# Substitutions in a nanobody against ribonuclease VapC

The target was the bacterial ribonuclease VapC.

Target sequence: MANTAIHLDTCFLIRALVPGTEQDRRLRQWLREGQPLCMTSIAWTEFLCGPLKPEELVLAEQIVTVRIDYSEQDARRAAEFFNATGRRRGTLADCMIAASARERGAALVTMNVQDFQCFESFGLKLA

Starting nanobody, numbered sequentially along the chain: QVQLVESGGGPVEAGGSLRLSCAASGRTSNLKMMAWFRQAPGKEREFLSVLRLKDGSTSIADSVKGRFTMSRDPAKITVYLQMNGLKPEDTAVYYCAASYLALPPRASSERFQDDWGQGTQVTVSS

In silico complex, binder last:
Amino acid sequence: MANTAIHLDTCFLIRALVPGTEQDRRLRQWLREGQPLCMTSIAWTEFLCGPLKPEELVLAEQIVTVRIDYSEQDARRAAEFFNATGRRRGTLADCMIAASARERGAALVTMNVQDFQCFESFGLKLA
Amino acid sequence: QVQLVESGGGPVEAGGSLRLSCAASGRTSNLKMMAWFRQAPGKEREFLSVLRLKDGSTSIADSVKGRFTMSRDPAKITVYLQMNGLKPEDTAVYYCAASYLALPPRASSERFQDDWGQGTQVTVSS
Repeated sequence: MANTAIHLDTCFLIRALVPGTEQDRRLRQWLREGQPLCMTSIAWTEFLCGPLKPEELVLAEQIVTVRIDYSEQDARRAAEFFNATGRRRGTLADCMIAASARERGAALVTMNVQDFQCFESFGLKLA
Repeated sequence: QVQLVESGGGPVEAGGSLRLSCAASGRTSNLKMMAWFRQAPGKEREFLSVLRLKDGSTSIADSVKGRFTMSRDPAKITVYLQMNGLKPEDTAVYYCAASYLALPPRASSERFQDDWGQGTQVTVSS
């Protein structure tokens, strides 16, 4: 099996913390397999801004074992994505998240697949 | 997938003792915790105890502190629940659970959704 890193978006993590959801079940399988789960600082910030019970934060910190700093190379890639997909206002955060995953050869897991499909032609993997 | 197999349940007289065991097999290398719960008829599952596999430390619910003790086999992924001074109100199905996350000591049973044993019946006669 390919050892592709998994990057989570914010909405996926929120749903995965709700017991019994499909996202919860997918997450549990990755945990059983020992799959490292990553999150960009952008997506992590969005997660922290939501209302969180203390238990949820403790769990999220254990689930997301790799929290990825946003680099200059990520910024350059995100700008390329933004410029190539119409410079639409409100999409910059998505470009940043997609760029971080792309630069690392990771697969992005999202509940909003249609928001990220435009980046697949530029090398983003969606899982 | 981890498989959990409980054993050691059965009928017992009030005041008596039982030792439950739970053997884990399958994908055990990433387990962080194992726990005991019970469910009496008509009630929700009640947390009893949890053991951290890394260092063997345990936490036990106040309702059974002093009577129940959790431990593990140092050589394998098997945990035990020693139950002393049993009372009729201890009658329940006892469940073993496992987690790939280090959960808070009183985590709700919903956090163990994917990794439960089949349960073993304990019936305490008065």

All structures and effects on binding were computed from a model's assessment of the interface, not measured.

## L to G at position 101, P to L at 104, F to Y at 112

Once these CDR3 substitutions were in the sequence, predicted affinity was lower, and the starting design remained the reference. Neither design could be placed reliably on VapC, so contacts offered no explanation.

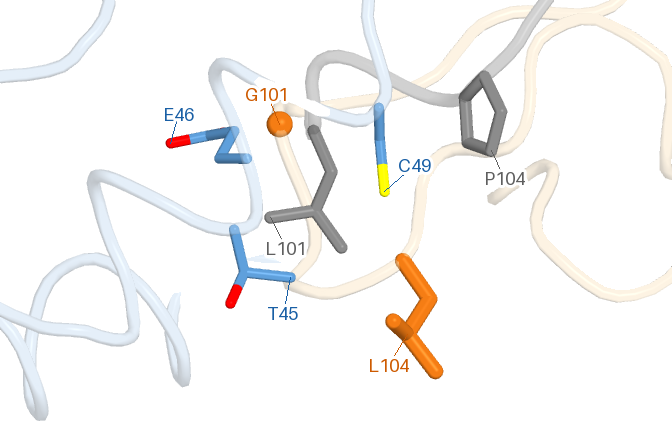
Positions 101 (L to G) and 104 (P to L) near target T45, E46 and C49, with the old binder overlaid on the new pose, old side chains gray, new ones orange and target residues blue. In every panel, a dashed line is a polar contact in that particular model; the text counts only contacts that most of the models share.

## Y to F at position 100, L to V at 103

Against the reference, this variant was predicted to bind more weakly. It removed a hydroxyl and shortened a hydrophobic side chain in CDR3, but the binding geometry was still too uncertain to interpret either change.

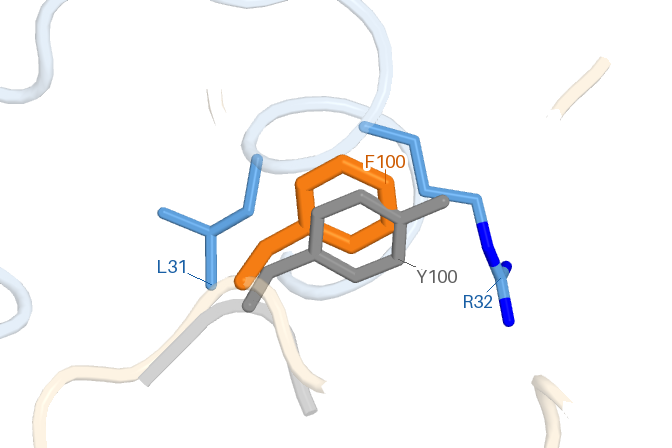
Y to F at position 100, with target L31 and R32.

## P to S at position 105

This substitution made the nanobody a better predicted binder, and the variant became the reference. A credible pose emerged, although S105 itself made no consistent contact with VapC. Proline restricts the backbone, so its removal may have let CDR3 adopt a more suitable shape.

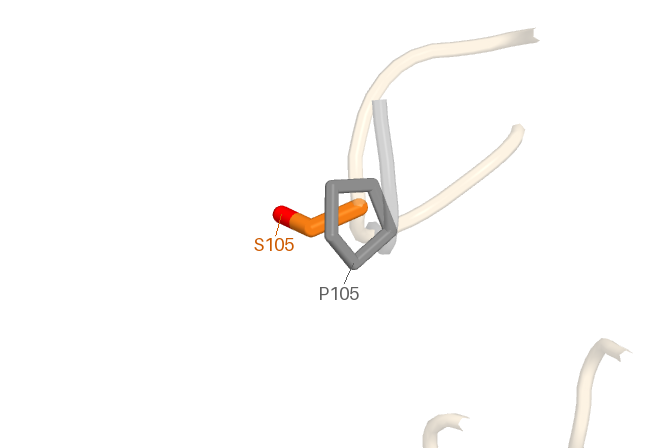
P to S at position 105, with no target residue close enough to draw.

## L to F at position 101, F to L at 112

For this variant, the modelled interface bound far worse. Binder L101 had packed against target L31 and I63, while binder F112 had grazed target R28. After the exchange, no reliable pose remained. A ring at 101 may have crowded the hydrophobic patch, though the substitutions were not tested separately.

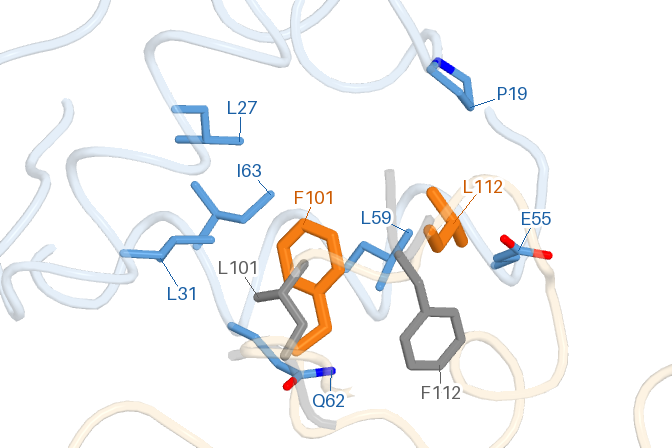
L to F at 101 and F to L at 112, overlaid on the earlier pose near target P19, L31, E55, L59 and I63.

## A to E at position 102, Q to Y at 113

This variant's predicted affinity rose above the reference, and both substitutions were carried forward. Binder A102 had formed a backbone hydrogen bond to target Q62, which E102 only brushed. At 113, a hydrogen bond to target R28 now came from the backbone.

Elsewhere, binder P104 gained packing on target V58, binder S109 hydrogen-bonded to target E55, and binder R111 packed against that same glutamate. Binder E110 and R111 left target P19. The benefit plausibly came from this resettling of the loop.

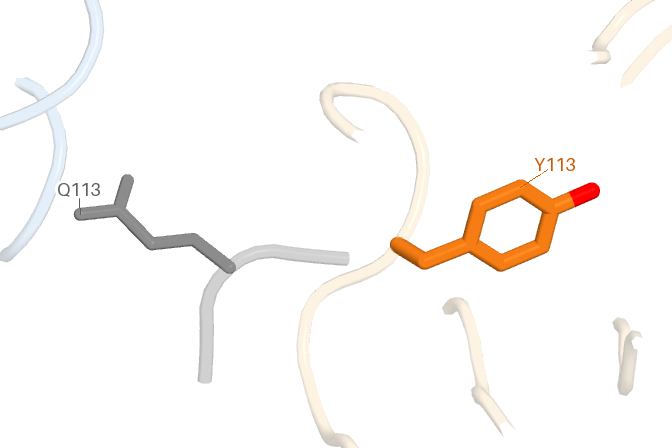
Q to Y at position 113, with the old binder overlaid on the new pose and no target residue close enough to draw.

## Y to L at position 100, P to E at 104

With this pair in place, predicted affinity was much lower. Binder Y100 had rested on target L31 and R32, and binder P104 on target V58, but the variant had no dependable pose. Either the smaller side chain at 100 or the charge at 104 could have contributed.

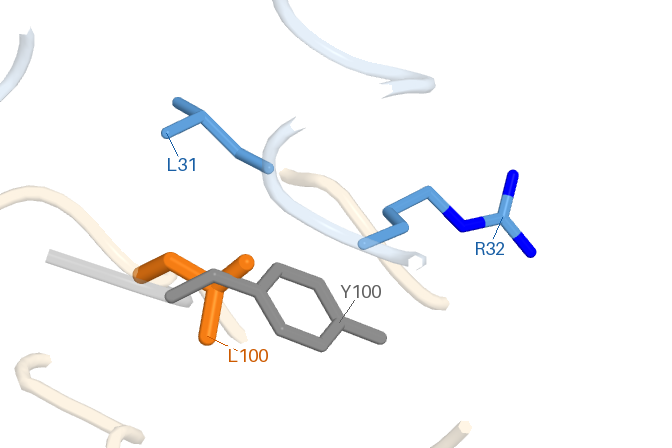
Y to L at position 100, with target L31 and R32.

## E to A at position 102, P to E at 104, Y to Q at 113

Compared with the reference, predicted binding was weaker. Binder A102 recovered its backbone hydrogen bond to target Q62, but E104 made only marginal contact with target V58. Binder Q113 bonded to the backbone of target G20 in place of the bond to R28. Binder S109, R111 and F112 all lost contact with target E55, suggesting that the two reversions, or the new glutamate, had unsettled the loop.

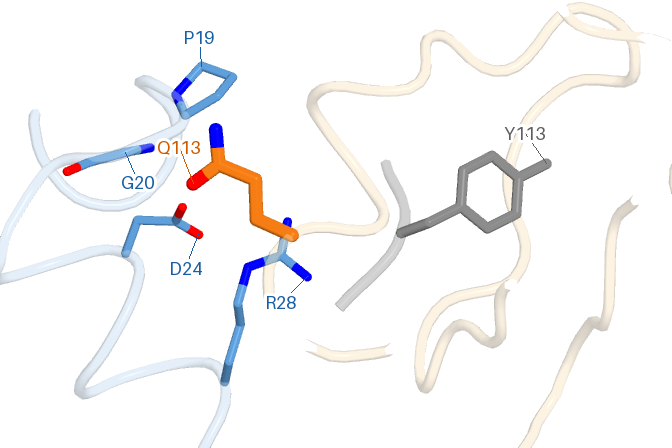
Y to Q at position 113, with the old binder overlaid on the new pose near target P19, G20, D24 and R28.

## P to E at position 104

On its own, this substitution made the nanobody a far poorer predicted binder. Proline's packing on target V58 gave way to an uncertain pose. A flexible, charged side chain was probably a poor replacement for a rigid ring beside valine. All three variants carrying E104 fared worse, although the one with A102 and Q113 kept a pose.

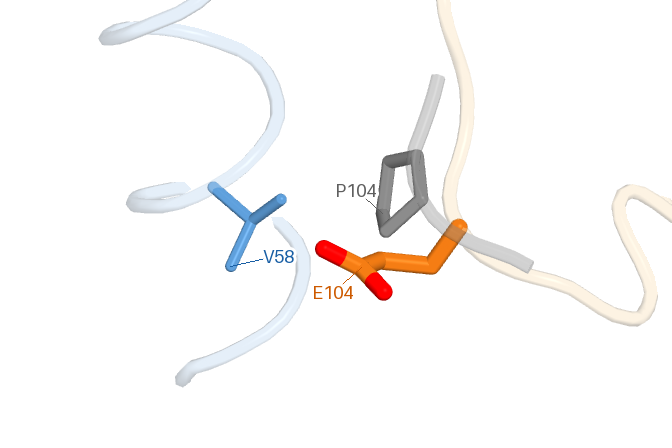
P to E at position 104, with target V58.

## R to Y at position 111, D to E at 114, D to Y at 115

The interface of this variant was computed to bind far worse, and it could not be positioned reliably. Binder R111 had formed a salt bridge with target E55 and hydrogen bonds to target L17 and R28. Binder D114 had paired with target R28 and made a backbone hydrogen bond to R32, while binder D115 had paired with R32. Removing two charges and lengthening a third side chain probably disrupted this network, but no single substitution could be blamed.

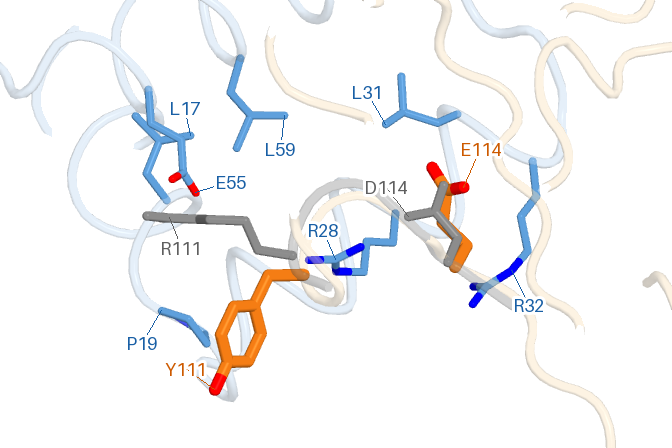
R to Y at 111 and D to E at 114, overlaid on the earlier pose near target L17, R28, R32 and E55.

## N to T at position 30

This variant's predicted affinity stayed about level, and the reference was kept. In CDR1, both asparagine and threonine hydrogen-bonded to the backbone of target R32, so either small polar side chain apparently served.

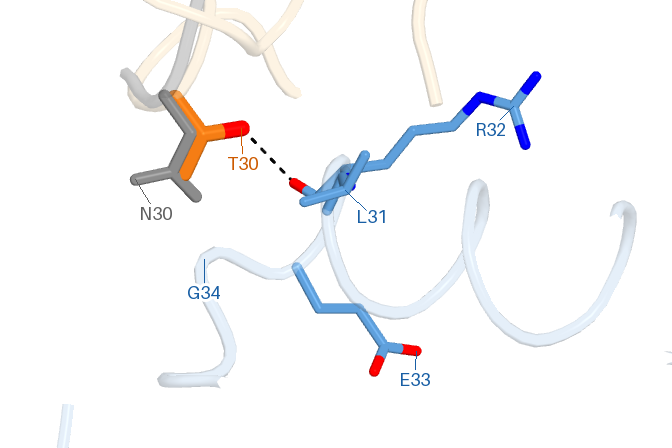
N to T at position 30, with target L31, R32, E33 and G34.

## Y to L at position 100, S to Q at 109

Once both substitutions were made, predicted affinity was much lower. Binder Y100 had packed on target L31 and R32, and binder S109 had hydrogen-bonded to target E55. The variant lacked a credible pose. Glutamine may have been too long to replace serine, but its effect could not be separated from that of the leucine.

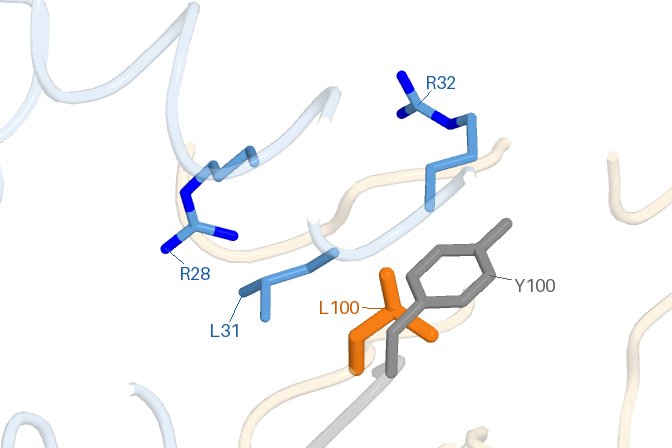
Y to L at position 100, with target R28, L31 and R32.

## Y to S at position 100, F to I at 112, Y to Q at 113

Against the reference, this variant was far weaker in the prediction, with no trustworthy pose. Three aromatic residues were replaced together: Y100 had covered target L31 and R32, F112 had packed on target E55 and L59, and Y113 had bonded to target R28 through its backbone. Lost packing surface was a plausible cause.

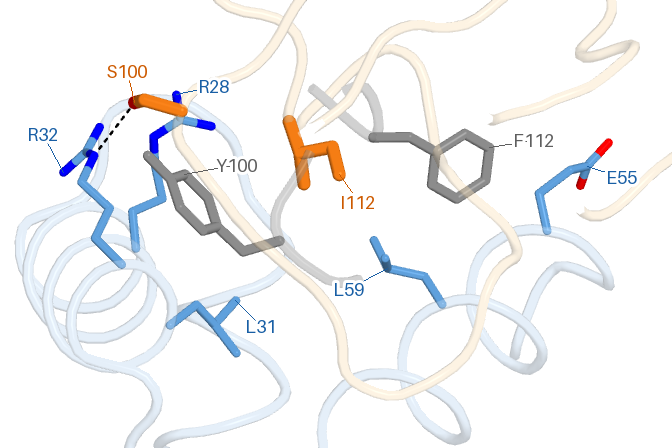
F to I at 112 and Y to S at 100, with target R28, L31, R32, E55 and L59.

## L to V at position 101, E to L at 102, F to V at 112

These substitutions made the nanobody a much poorer predicted binder, and its placement became uncertain. Binder L101 had reached target L31, Q62 and I63, and binder F112 had reached target E55 and L59, whereas binder E102 had only skimmed target Q62. The shorter valines may have left that largely hydrophobic surface poorly filled.

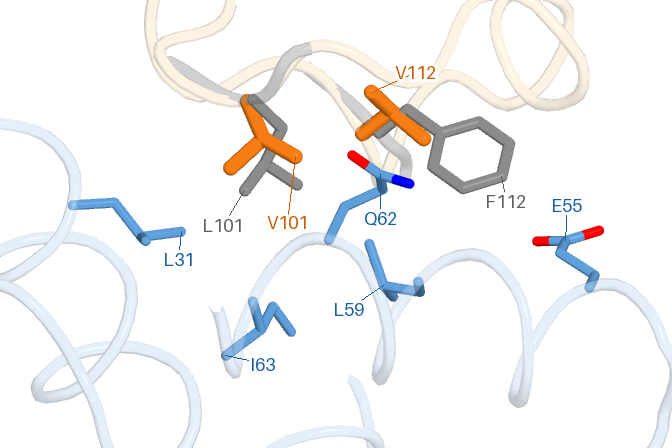
L to V at 101 and F to V at 112, overlaid on the earlier pose near target L31, E55, L59, Q62 and I63.

## R to S at position 52, Y to L at 100, D to W at 115

For this variant, the modelled interface bound far better, and all three substitutions entered the reference. Position 52, in CDR2, made no consistent target contact before or after. Binder L100 packed on target L31 and R32 as tyrosine had. At 115, a salt bridge to target R32 gave way to tryptophan packing, which suits arginine's long chain and flat, charged end.

The pose also shifted. Binder R27 gained a hydrogen bond to the backbone of target E33, and binder L101 gained packing on target R28 and L59 while leaving Q62. Binder N30 lost its bond to target R32, and binder P104 left target V58. No substitution could be credited alone, but the contrast with the two earlier L100 variants suggested that leucine's effect depended on the accompanying changes.

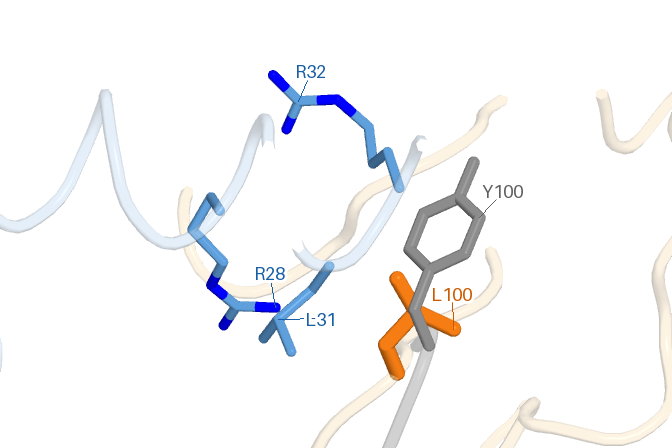
Y to L at position 100, with target R28, L31 and R32.

## L to I at position 31

This variant's predicted affinity sank below the reference. Neither side chain at this CDR1 position touched VapC consistently, so contacts did not explain the decline.

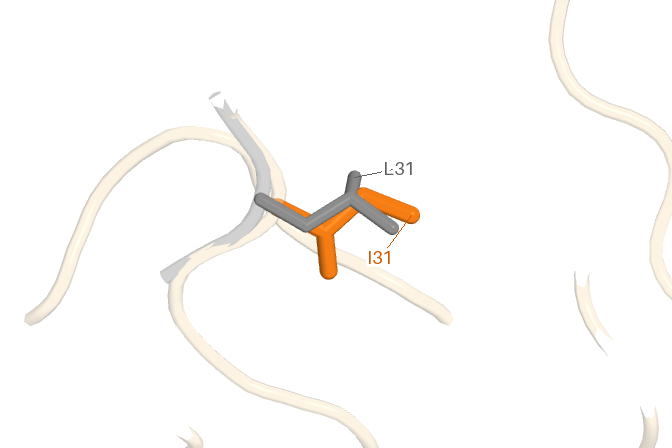
L to I at binder position 31, with no target residue close enough to draw.

## L to Y at position 103

With tyrosine at 103, predicted affinity was much lower. Binder L103 had packed on target E55, V58 and L59. Y103 kept E55 and L59 but lost V58, and binder F112 also lost target L59. The larger ring probably fitted poorly and displaced neighbouring packing.

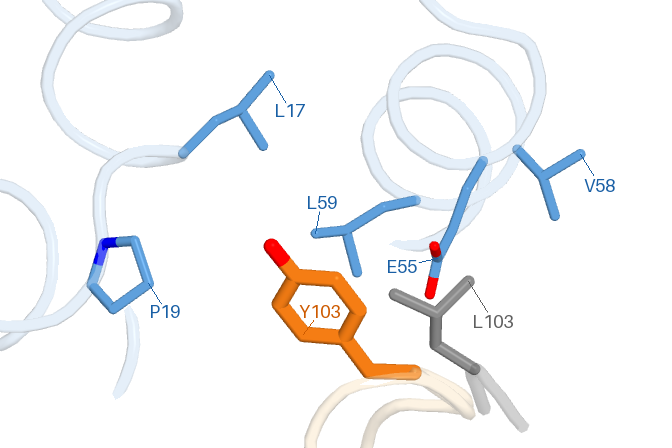
L to Y at position 103, with target L17, P19, E55, V58 and L59.

## The resulting design and what VapC asked of a binder

The best design carried S52, L100, E102, S105, Y113 and W115, and was predicted to bind far better than the start, with a confidently modelled interface.

Final sequence: QVQLVESGGGPVEAGGSLRLSCAASGRTSNLKMMAWFRQAPGKEREFLSVLSLKDGSTSIADSVKGRFTMSRDPAKITVYLQMNGLKPEDTAVYYCAASLLELPSRASSERFYDWWGQGTQVTVSS

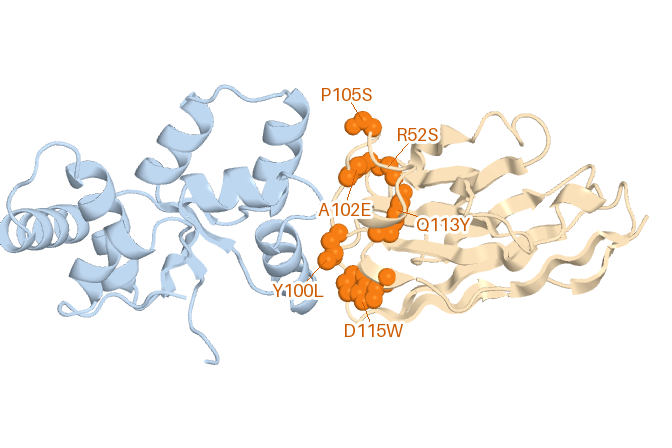
The final complex, with the target pale blue, the binder pale orange and side chains that differ from the start as orange spheres.

The predictions favored an interface carried by CDR3, with hydrophobic side chains against a mostly helical surface. Binder L100 covered target L31 and R32, L101 covered target R28, L31, L59 and I63, and L103 covered target E55, V58 and L59. Binder F112 added packing on target L59 and a backbone hydrogen bond to R28.

The target's arginines were met by an acid and an aromatic ring: binder D114 formed salt bridges with R28 and R32, and binder W115 lay against R32. Hydrogen bonds joined binder R27 to the backbone of target E33, the binder's backbone at 102 to target Q62, and binder S105 to target E55. Binder R106 packed on target P19.

In the binder, the predictions argued against isoleucine at 31, tyrosine at 103, glutamate at 104 and proline at 105, each tested alone. They also favored keeping leucine at 101 and phenylalanine at 112, although replacements there were only tried in combination.